The target is a helix-turn-helix (HTH) domain-containing protein from Paenibacillus, and the sequence used may be just one domain of it. The binder is a nanobody of 113 residues.

Target sequence: MGRLDGMLSILRLLKANEKMTAETMAEILEISVRTVYRYIDLLNVSGVPIIAESGHGGGFQLPATFSSVPLFLTPRN

Starting nanobody: DVQLQASGGGSVQAGGSLRLSCVASQNLSGFKFLGWYRQVPGSQRERVALIYGEELFYAGSVEGRFTISRDNAKNSIYLQMNNLKPEDSAVYYCRAKENYDYWGQGTQVTVSS

The two are predicted to dock like this:
Amino acid sequence: MGRLDGMLSILRLLKANEKMTAETMAEILEISVRTVYRYIDLLNVSGVPIIAESGHGGGFQLPATFSSVPLFLTPRN
Amino acid sequence: DVQLQASGGGSVQAGGSLRLSCVASQNLSGFKFLGWYRQVPGSQRERVALIYGEELFYAGSVEGRFTISRDNAKNSIYLQMNNLKPEDSAVYYCRAKENYDYWGQGTQVTVSS
């Protein structure tokens, strides 16, 4: 899986699901958990406001305001 | 505890179609992770298709030819396999995962040229 394809797949999964762990995304995409974290970091640097929650029941999610607006116009939340 | 029973395999000539079925002993509606895998002797088991929630994922070698689906009313997962090729010959396993990982016992698919 290429880097762009992987990053877009993470974005698609987070838009379709409220919250996901890196482990679950890694299994779905057949990439390492480390690669998932790397792609999340690249998405954040690119202006995608992925929220990270630590601990049991934690994971990654997109804020509701981001999910309803075009990416290039989305403010950070 | 969930038991998965795979069926629908068989022998078919290249270009043919088969539909695999996987029936669960319990309700699958709570399962977000449902898939089909295949294995030839001496090789690693590979994922063929996955449903995660409402998202579908396919191995590149089967995309456009295979379709995974679920029927929650029948507690079943399906794999429609069209335009079969000899390289699709394998034992096919269904998988359902929530907190625990459940596997079917497999069904043999043999495609002759």

The site is mostly helical, with the target's hydrophobic Met20 and Ile28 among its charged Arg12, Glu27 and Glu30. Residues are numbered sequentially along each chain, not by an antibody scheme. All structures here are predicted, and every effect comes from a computed assessment of the interface, not from measurement.

## Variant 1: L56V

Problem: If I introduce L56V, does binding go down?

Solution: No, it is predicted to go up. The binder's Leu56, in CDR2, has no steady target contact, while the smaller valine just grazes the target's Arg12. So faint a contact hardly explains the gain. L56V is carried forward.

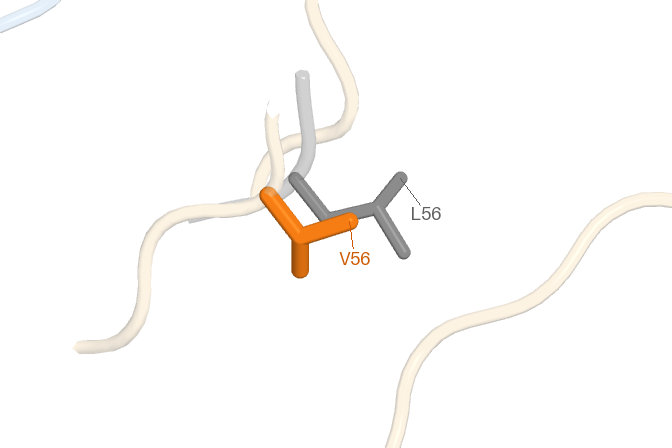
L56V is shown with no target residue near enough to draw; close-ups use gray for the old side chain, orange for the new and blue for the target. Each close-up shows one of several predicted models, with close polar atoms joined by dashes; some don't hold up in repeat predictions, and the text doesn't count them.

## Variant 2: L50Q/Y52L

Problem: I'm worried L50Q/Y52L might wreck binding. Should I be?

Solution: Yes, predicted binding worsens sharply. In CDR2, Leu50 rests on the target's Ile28, and Tyr52 covers its Met20, Thr24 and Ile28. The variant cannot be placed reliably and is dropped. A polar amide and a missing ring could each spoil this hydrophobic contact, but their effects cannot be separated.

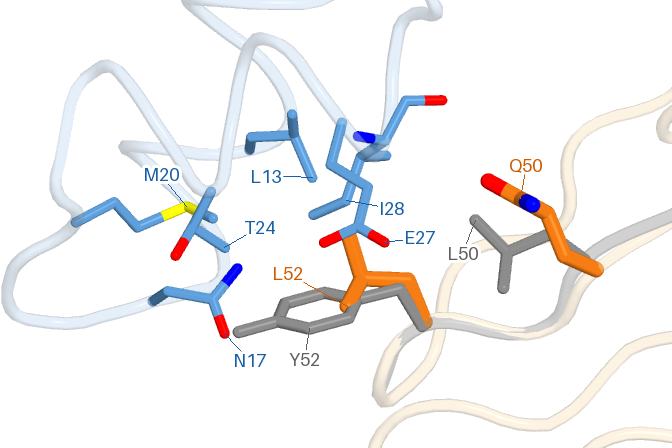
L50Q/Y52L is laid onto the earlier pose, near the target's Met20, Thr24 and Ile28.

## Variant 3: Y52M

Problem: Would ordering Y52M give me a better binder than I have now?

Solution: No, a much worse one is predicted, with no dependable pose. Methionine is hydrophobic but flexible, and probably cannot replace the broad ring lying across the target's Met20, Thr24 and Ile28. Tyr52 stays.

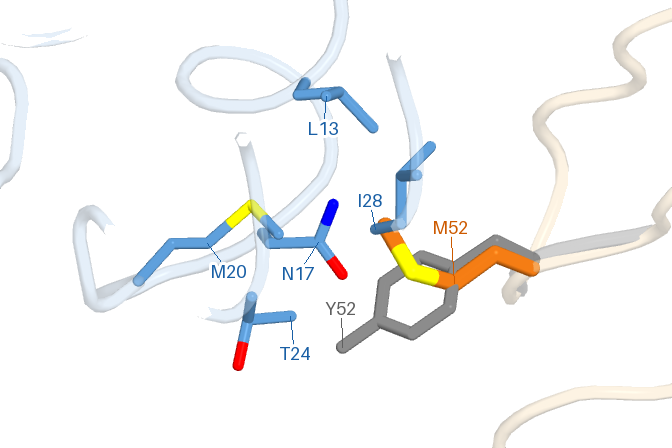
Y52M is overlaid on the earlier pose, beside the target's Met20, Thr24 and Ile28.

## Variant 4: F57Y

Problem: Would the nanobody bind better or worse after F57Y?

Solution: Far worse, the model suggests. Phe57 in CDR2 nestles against the target's Leu13, Ile28 and Leu29, whereas the tyrosine variant finds no convincing placement. This greasy patch may offer neither room nor a partner for a hydroxyl. Phe57 stays.

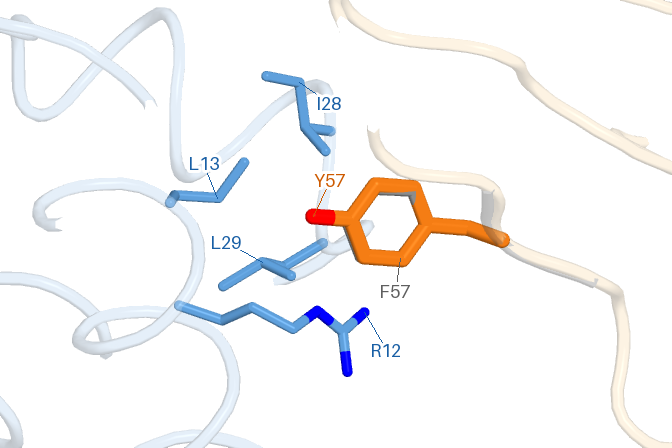
F57Y is laid onto the earlier pose, with the target's Arg12, Leu13, Ile28 and Leu29.

## Variant 5: L50Y

Problem: Does binding fall if I introduce L50Y?

Solution: Yes, it is predicted to drop steeply. Leu50 sits against the target's Ile28, and with tyrosine there the pose becomes uncertain. The ring may be too bulky for the space, so leucine is kept.

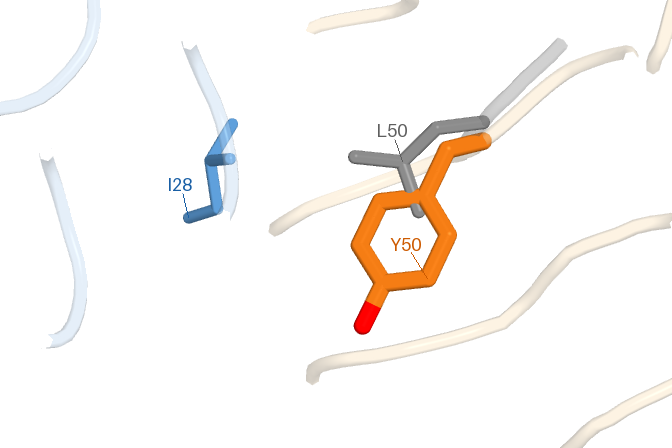
L50Y is shown with the target's Ile28.

## Variant 6: E54T

Problem: Should I worry that E54T might harm binding?

Solution: No, it is expected to enhance it. Glu54 in CDR2 makes no lasting contact, and threonine only brushes the target's Ala16. A small neutral residue may suit that spot better than a charged one, though the contacts reveal little. E54T joins L56V in the best design so far.

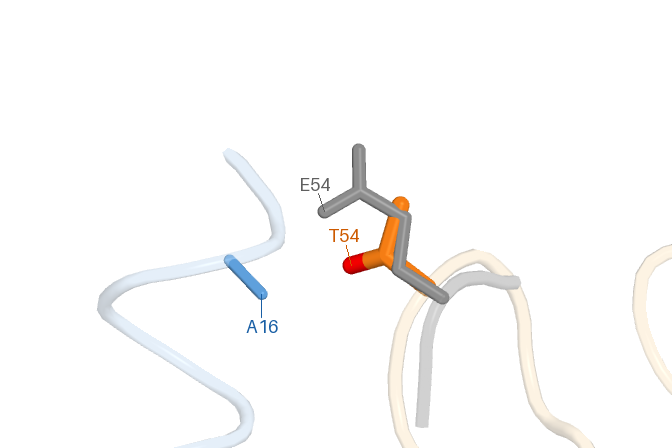
E54T is shown with the target's Ala16.

## Variant 7: F33Y

Problem: Would ordering F33Y get me a better binder?

Solution: No, an equivalent one is predicted. Phe33 in CDR1 lies against the target's Glu27 and Ile28, while tyrosine keeps only the Glu27 contact. This partly polar surface seems to tolerate a hydroxyl without rewarding it. The swap is not kept.

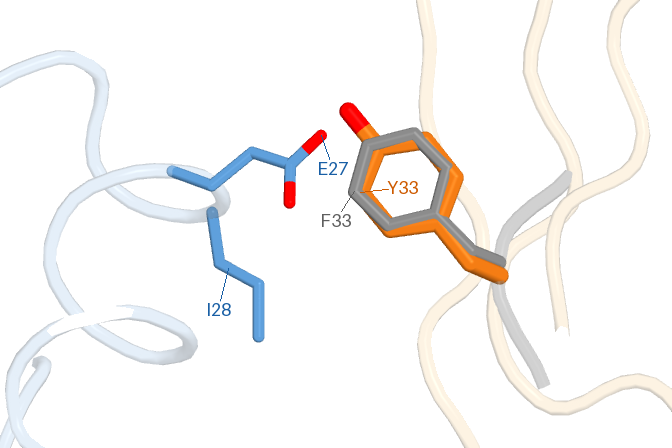
F33Y is shown with the target's Glu27 and Ile28.

## Variant 8: K97N

Problem: Would the nanobody bind better or worse once it carries K97N?

Solution: Much worse, by prediction. Lys97 in CDR3 forms a salt bridge with the target's Glu27. Asparagine is shorter and uncharged, and the variant has no reliable pose, which suggests that the charge pair helps anchor the nanobody. Lys97 stays.

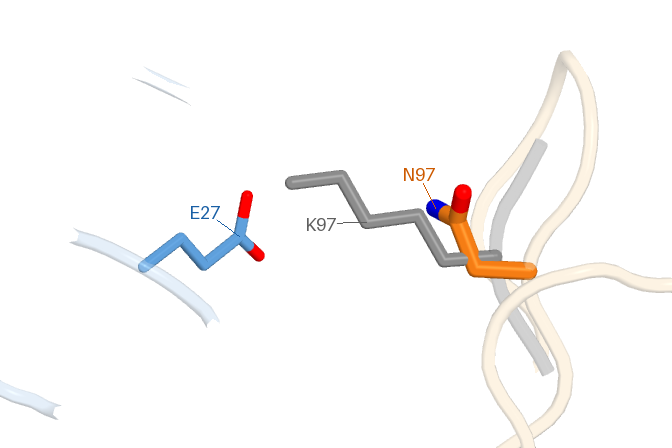
K97N is shown with the target's Glu27.

## Variant 9: F57K

Problem: If I make F57K, does binding go down?

Solution: Yes, predicted binding falls heavily. Phe57 now reaches the target's Arg12, Leu13, Ile28 and Leu29, but lysine touches only Ile28, and the binder's Glu55 loses contact with the target's Ala16. A slender, charged chain probably covers this hydrophobic patch poorly. The swap is discarded.

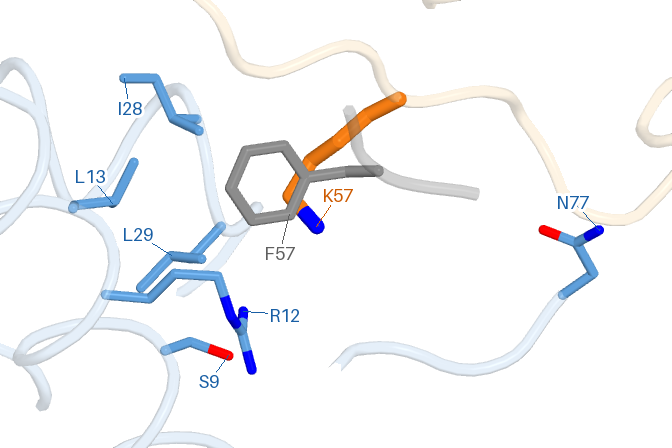
F57K is shown with target residues including Arg12, Leu13, Ile28 and Leu29.

## Variant 10: F33L/Y52F

Problem: I'm concerned F33L/Y52F could ruin binding. Should I be?

Solution: Yes, a large loss is predicted, and no trustworthy pose emerges. The pair removes the ring that meets the target's Glu27 and Ile28, along with the hydroxyl of the tyrosine on its Met20, Thr24 and Ile28. Either could be responsible, and neither swap is kept.

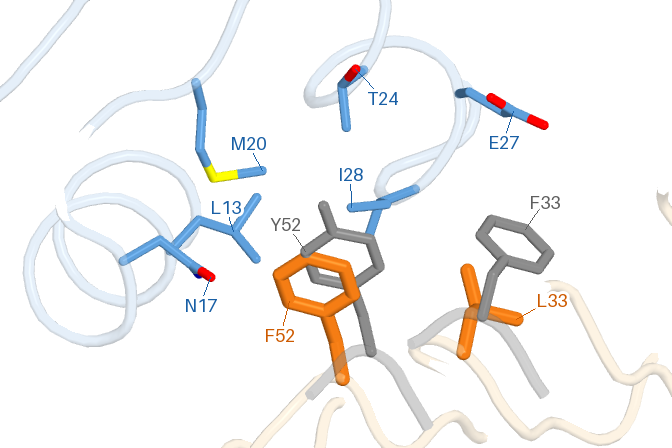
F33L/Y52F is shown with target residues including Met20, Thr24, Glu27 and Ile28.

## Variant 11: K32F/R95K

Problem: Would K32F/R95K be a better binder to order?

Solution: No, it is expected to be far worse. In CDR1, Lys32 hydrogen-bonds to the target's Asn17, which phenylalanine merely skims. In CDR3, Lys95 preserves Arg95's salt bridge to the target's Glu27, and the binder's Lys97 gains packing there. The lost hydrogen bond or arginine's broader charged group might matter, but neither swap is tested alone. Both are dropped.

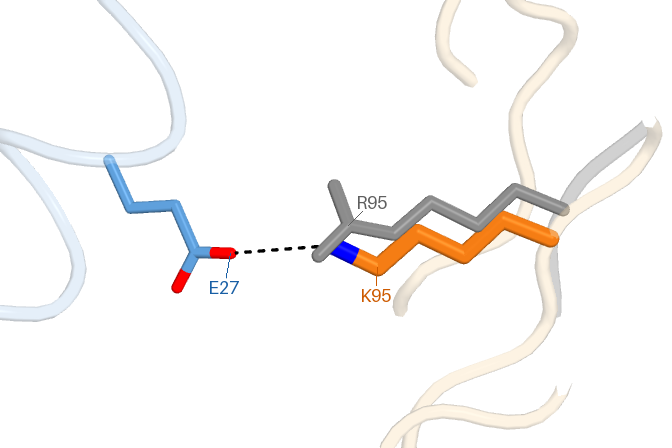
R95K is shown with the target's Glu27.

## Variant 12: Y58I

Problem: After Y58I, would the nanobody bind better or worse?

Solution: Neither, it is predicted to bind similarly. Neither tyrosine nor isoleucine at this CDR2 position holds a steady contact with the target, which probably explains the indifference. Tyr58 stays.

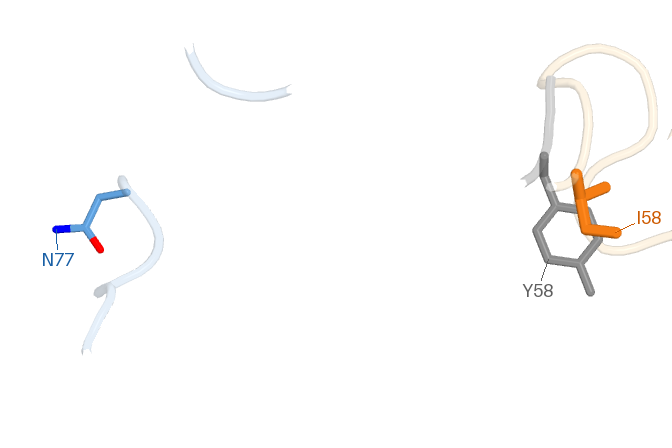
Y58I is shown with the target's Asn77.

## Variant 13: Y52R

Problem: Does introducing Y52R lower binding?

Solution: Yes, the prediction drops sharply, and the nanobody has no settled placement. Arginine is long and charged, probably a poor substitute for an aromatic face on the target's Met20, Thr24 and Ile28. Tyr52 is retained.

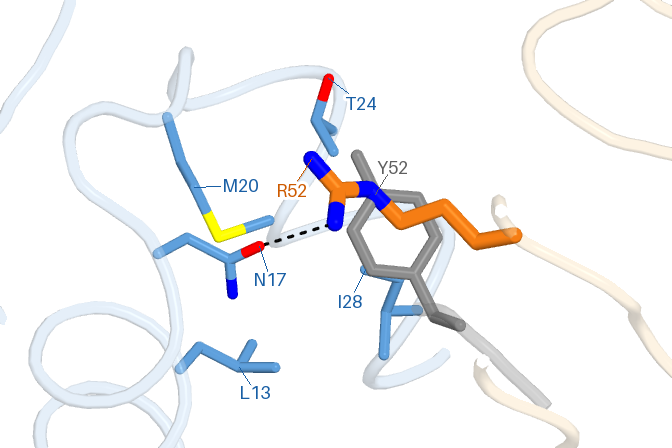
Y52R is shown with target residues including Met20, Thr24 and Ile28.

## Variant 14: Y52H/K97E

Problem: Am I right to fear that Y52H/K97E might wreck binding?

Solution: Yes, predicted binding is far worse, with no credible pose. Histidine offers the target's Met20, Thr24 and Ile28 a smaller, more polar ring. Glutamate replaces the salt bridge to its Glu27 with a like charge. Both are plausible causes, and both are dropped.

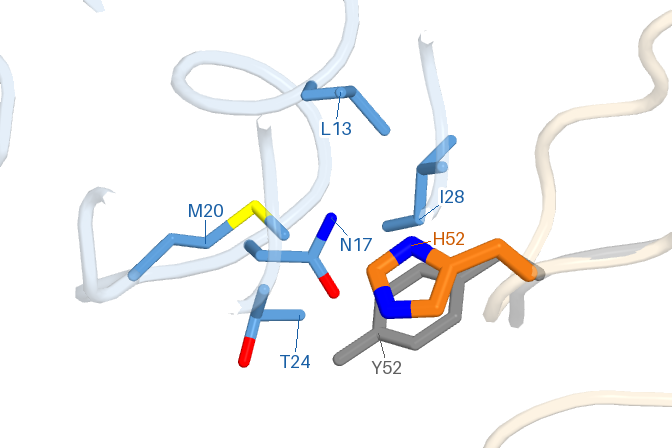
Y52H is laid onto the earlier pose, near the target's Met20, Thr24 and Ile28.

## Variant 15: L50V

Problem: Would ordering L50V improve on what I have?

Solution: No, the model rates it an equivalent binder. Valine scarcely reaches the target's Ile28, where leucine packs. The binder's framework Arg47 trades its hydrogen bond to the target's Glu27 backbone and its Glu30 salt bridge for backbone hydrogen bonds with Leu29 and Glu30. The binder's Tyr52 also gains contact with the target's Leu13. These shifts may compensate, but Leu50 stays.

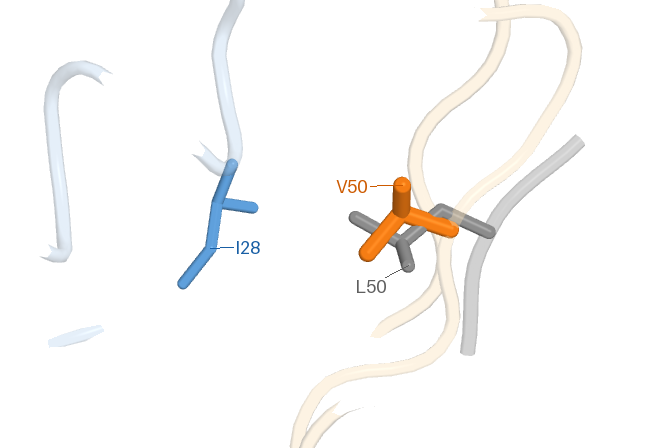
L50V is shown with the target's Ile28.

## Variant 16: L50I

Problem: Would the nanobody bind better or worse with L50I?

Solution: Far worse, according to the prediction. Like valine, isoleucine only grazes the target's Ile28. The binder's Arg47 loses its hydrogen bond to the target's Glu27 backbone and gains one to Glu30, while its Tyr52 picks up the target's Leu13 and Asn17. These contacts do not explain why isoleucine fares so much worse than valine. Leu50 is kept.

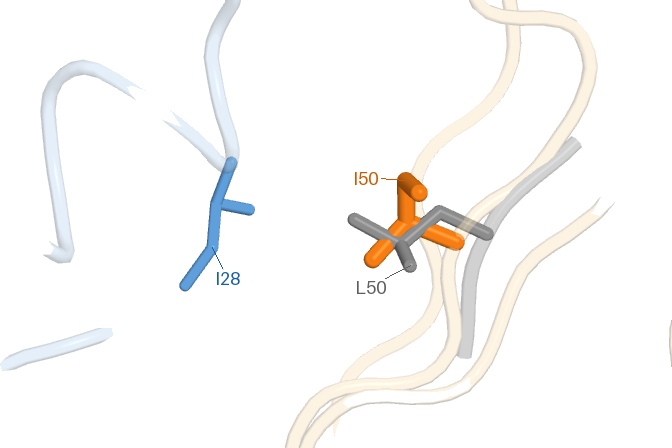
L50I is shown with the target's Ile28.

## Variant 17: V56L

Problem: If I introduce V56L, does binding go down?

Solution: No, it is predicted to hold steady. Val56 now makes a backbone hydrogen bond to the target's Arg12, which the restored leucine only brushes. Valine's earlier advantage does not reappear with Thr54 present, so it may depend on its neighbors. Val56 stays.

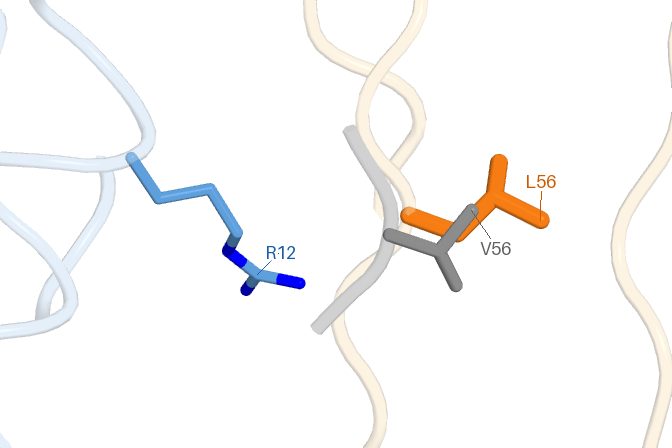
V56L is shown with the target's Arg12.

## Variant 18: F57M

Problem: Should I be worried about what F57M does to binding?

Solution: Yes, binding is predicted to worsen greatly. Methionine keeps the contact with the target's Ile28 but gives up Arg12, Leu13 and Leu29. Hydrophobicity alone seems insufficient without the ring's shape. Phe57 remains.

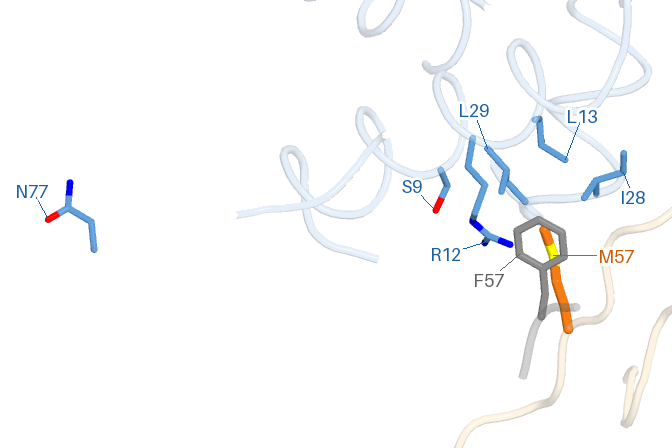
F57M is shown with target residues including Arg12, Leu13, Ile28 and Leu29.

## Variant 19: F33W/E55V

Problem: Would ordering F33W/E55V give me a better binder than I have now?

Solution: Yes, a better one is predicted. Tryptophan keeps Phe33's contacts with the target's Glu27 and Ile28, using a larger ring. In CDR2, Glu55 forms a salt bridge with the target's Arg12 and touches Ala16, whereas valine packs against Arg12 and Leu13. The hydrogen bonds from the binder's Lys32 to the target's Asn17 and from its Arg47 to the Glu27 backbone disappear. Added hydrophobic packing may outweigh these losses, though neither swap can be credited alone. Both are kept.

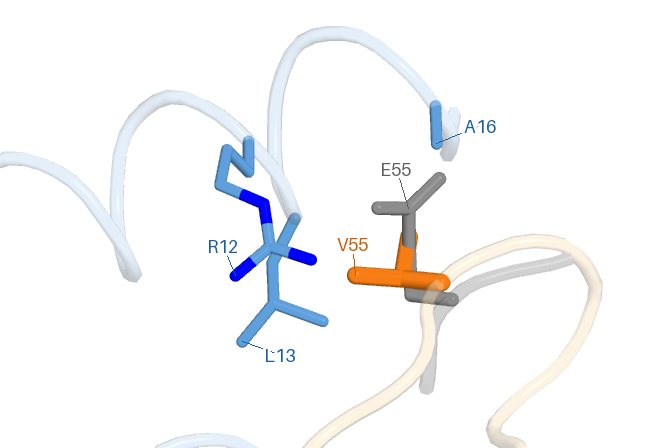
E55V is shown with the target's Arg12, Leu13 and Ala16.

## What the target wants

The best design overall is variant 19, which carries F33W/E54T/E55V/L56V. It has a confidently modelled interface and is predicted to bind far better than the starting nanobody.

Final sequence: DVQLQASGGGSVQAGGSLRLSCVASQNLSGFKWLGWYRQVPGSQRERVALIYGTVVFYAGSVEGRFTISRDNAKNSIYLQMNNLKPEDSAVYYCRAKENYDYWGQGTQVTVSS

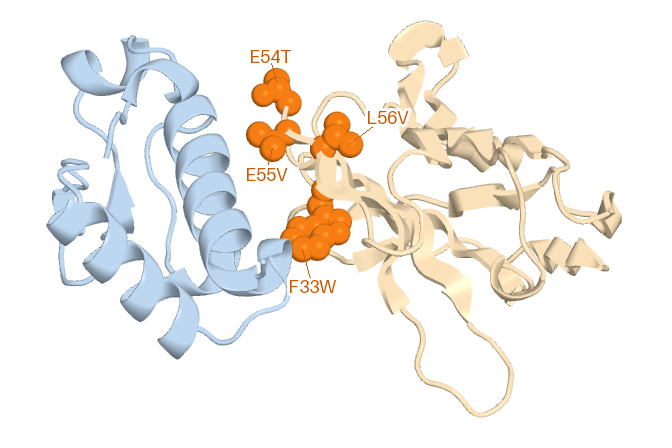
The final complex has the target in pale blue and the binder in pale orange, with side chains that differ from the start as orange spheres.

The predictions favor a hydrophobic core around the target's Ile28. The binder's Tyr52 covers the Met20 and Thr24 side, and its Phe57 covers the Leu13 and Leu29 side. Position 50 suits leucine and tolerates valine. Position 33 accepts aromatic rings, with tryptophan in the best design.

Around that core, the predictions favor positive charge facing the target's glutamates: the binder's Lys97 pairs with Glu27, and its Arg47, never swapped, with Glu30. Near the target's Arg12, Leu13 and Ala16, they lean toward small neutral side chains, as in the binder's Thr54, Val55 and Val56. The salt bridge to Arg12 and the hydrogen bond to Asn17 both appear dispensable.

The predictions argue against replacing the binder's Tyr52, altering Phe57 even by a hydroxyl, putting tyrosine or isoleucine at position 50, or removing the positive charge at position 97.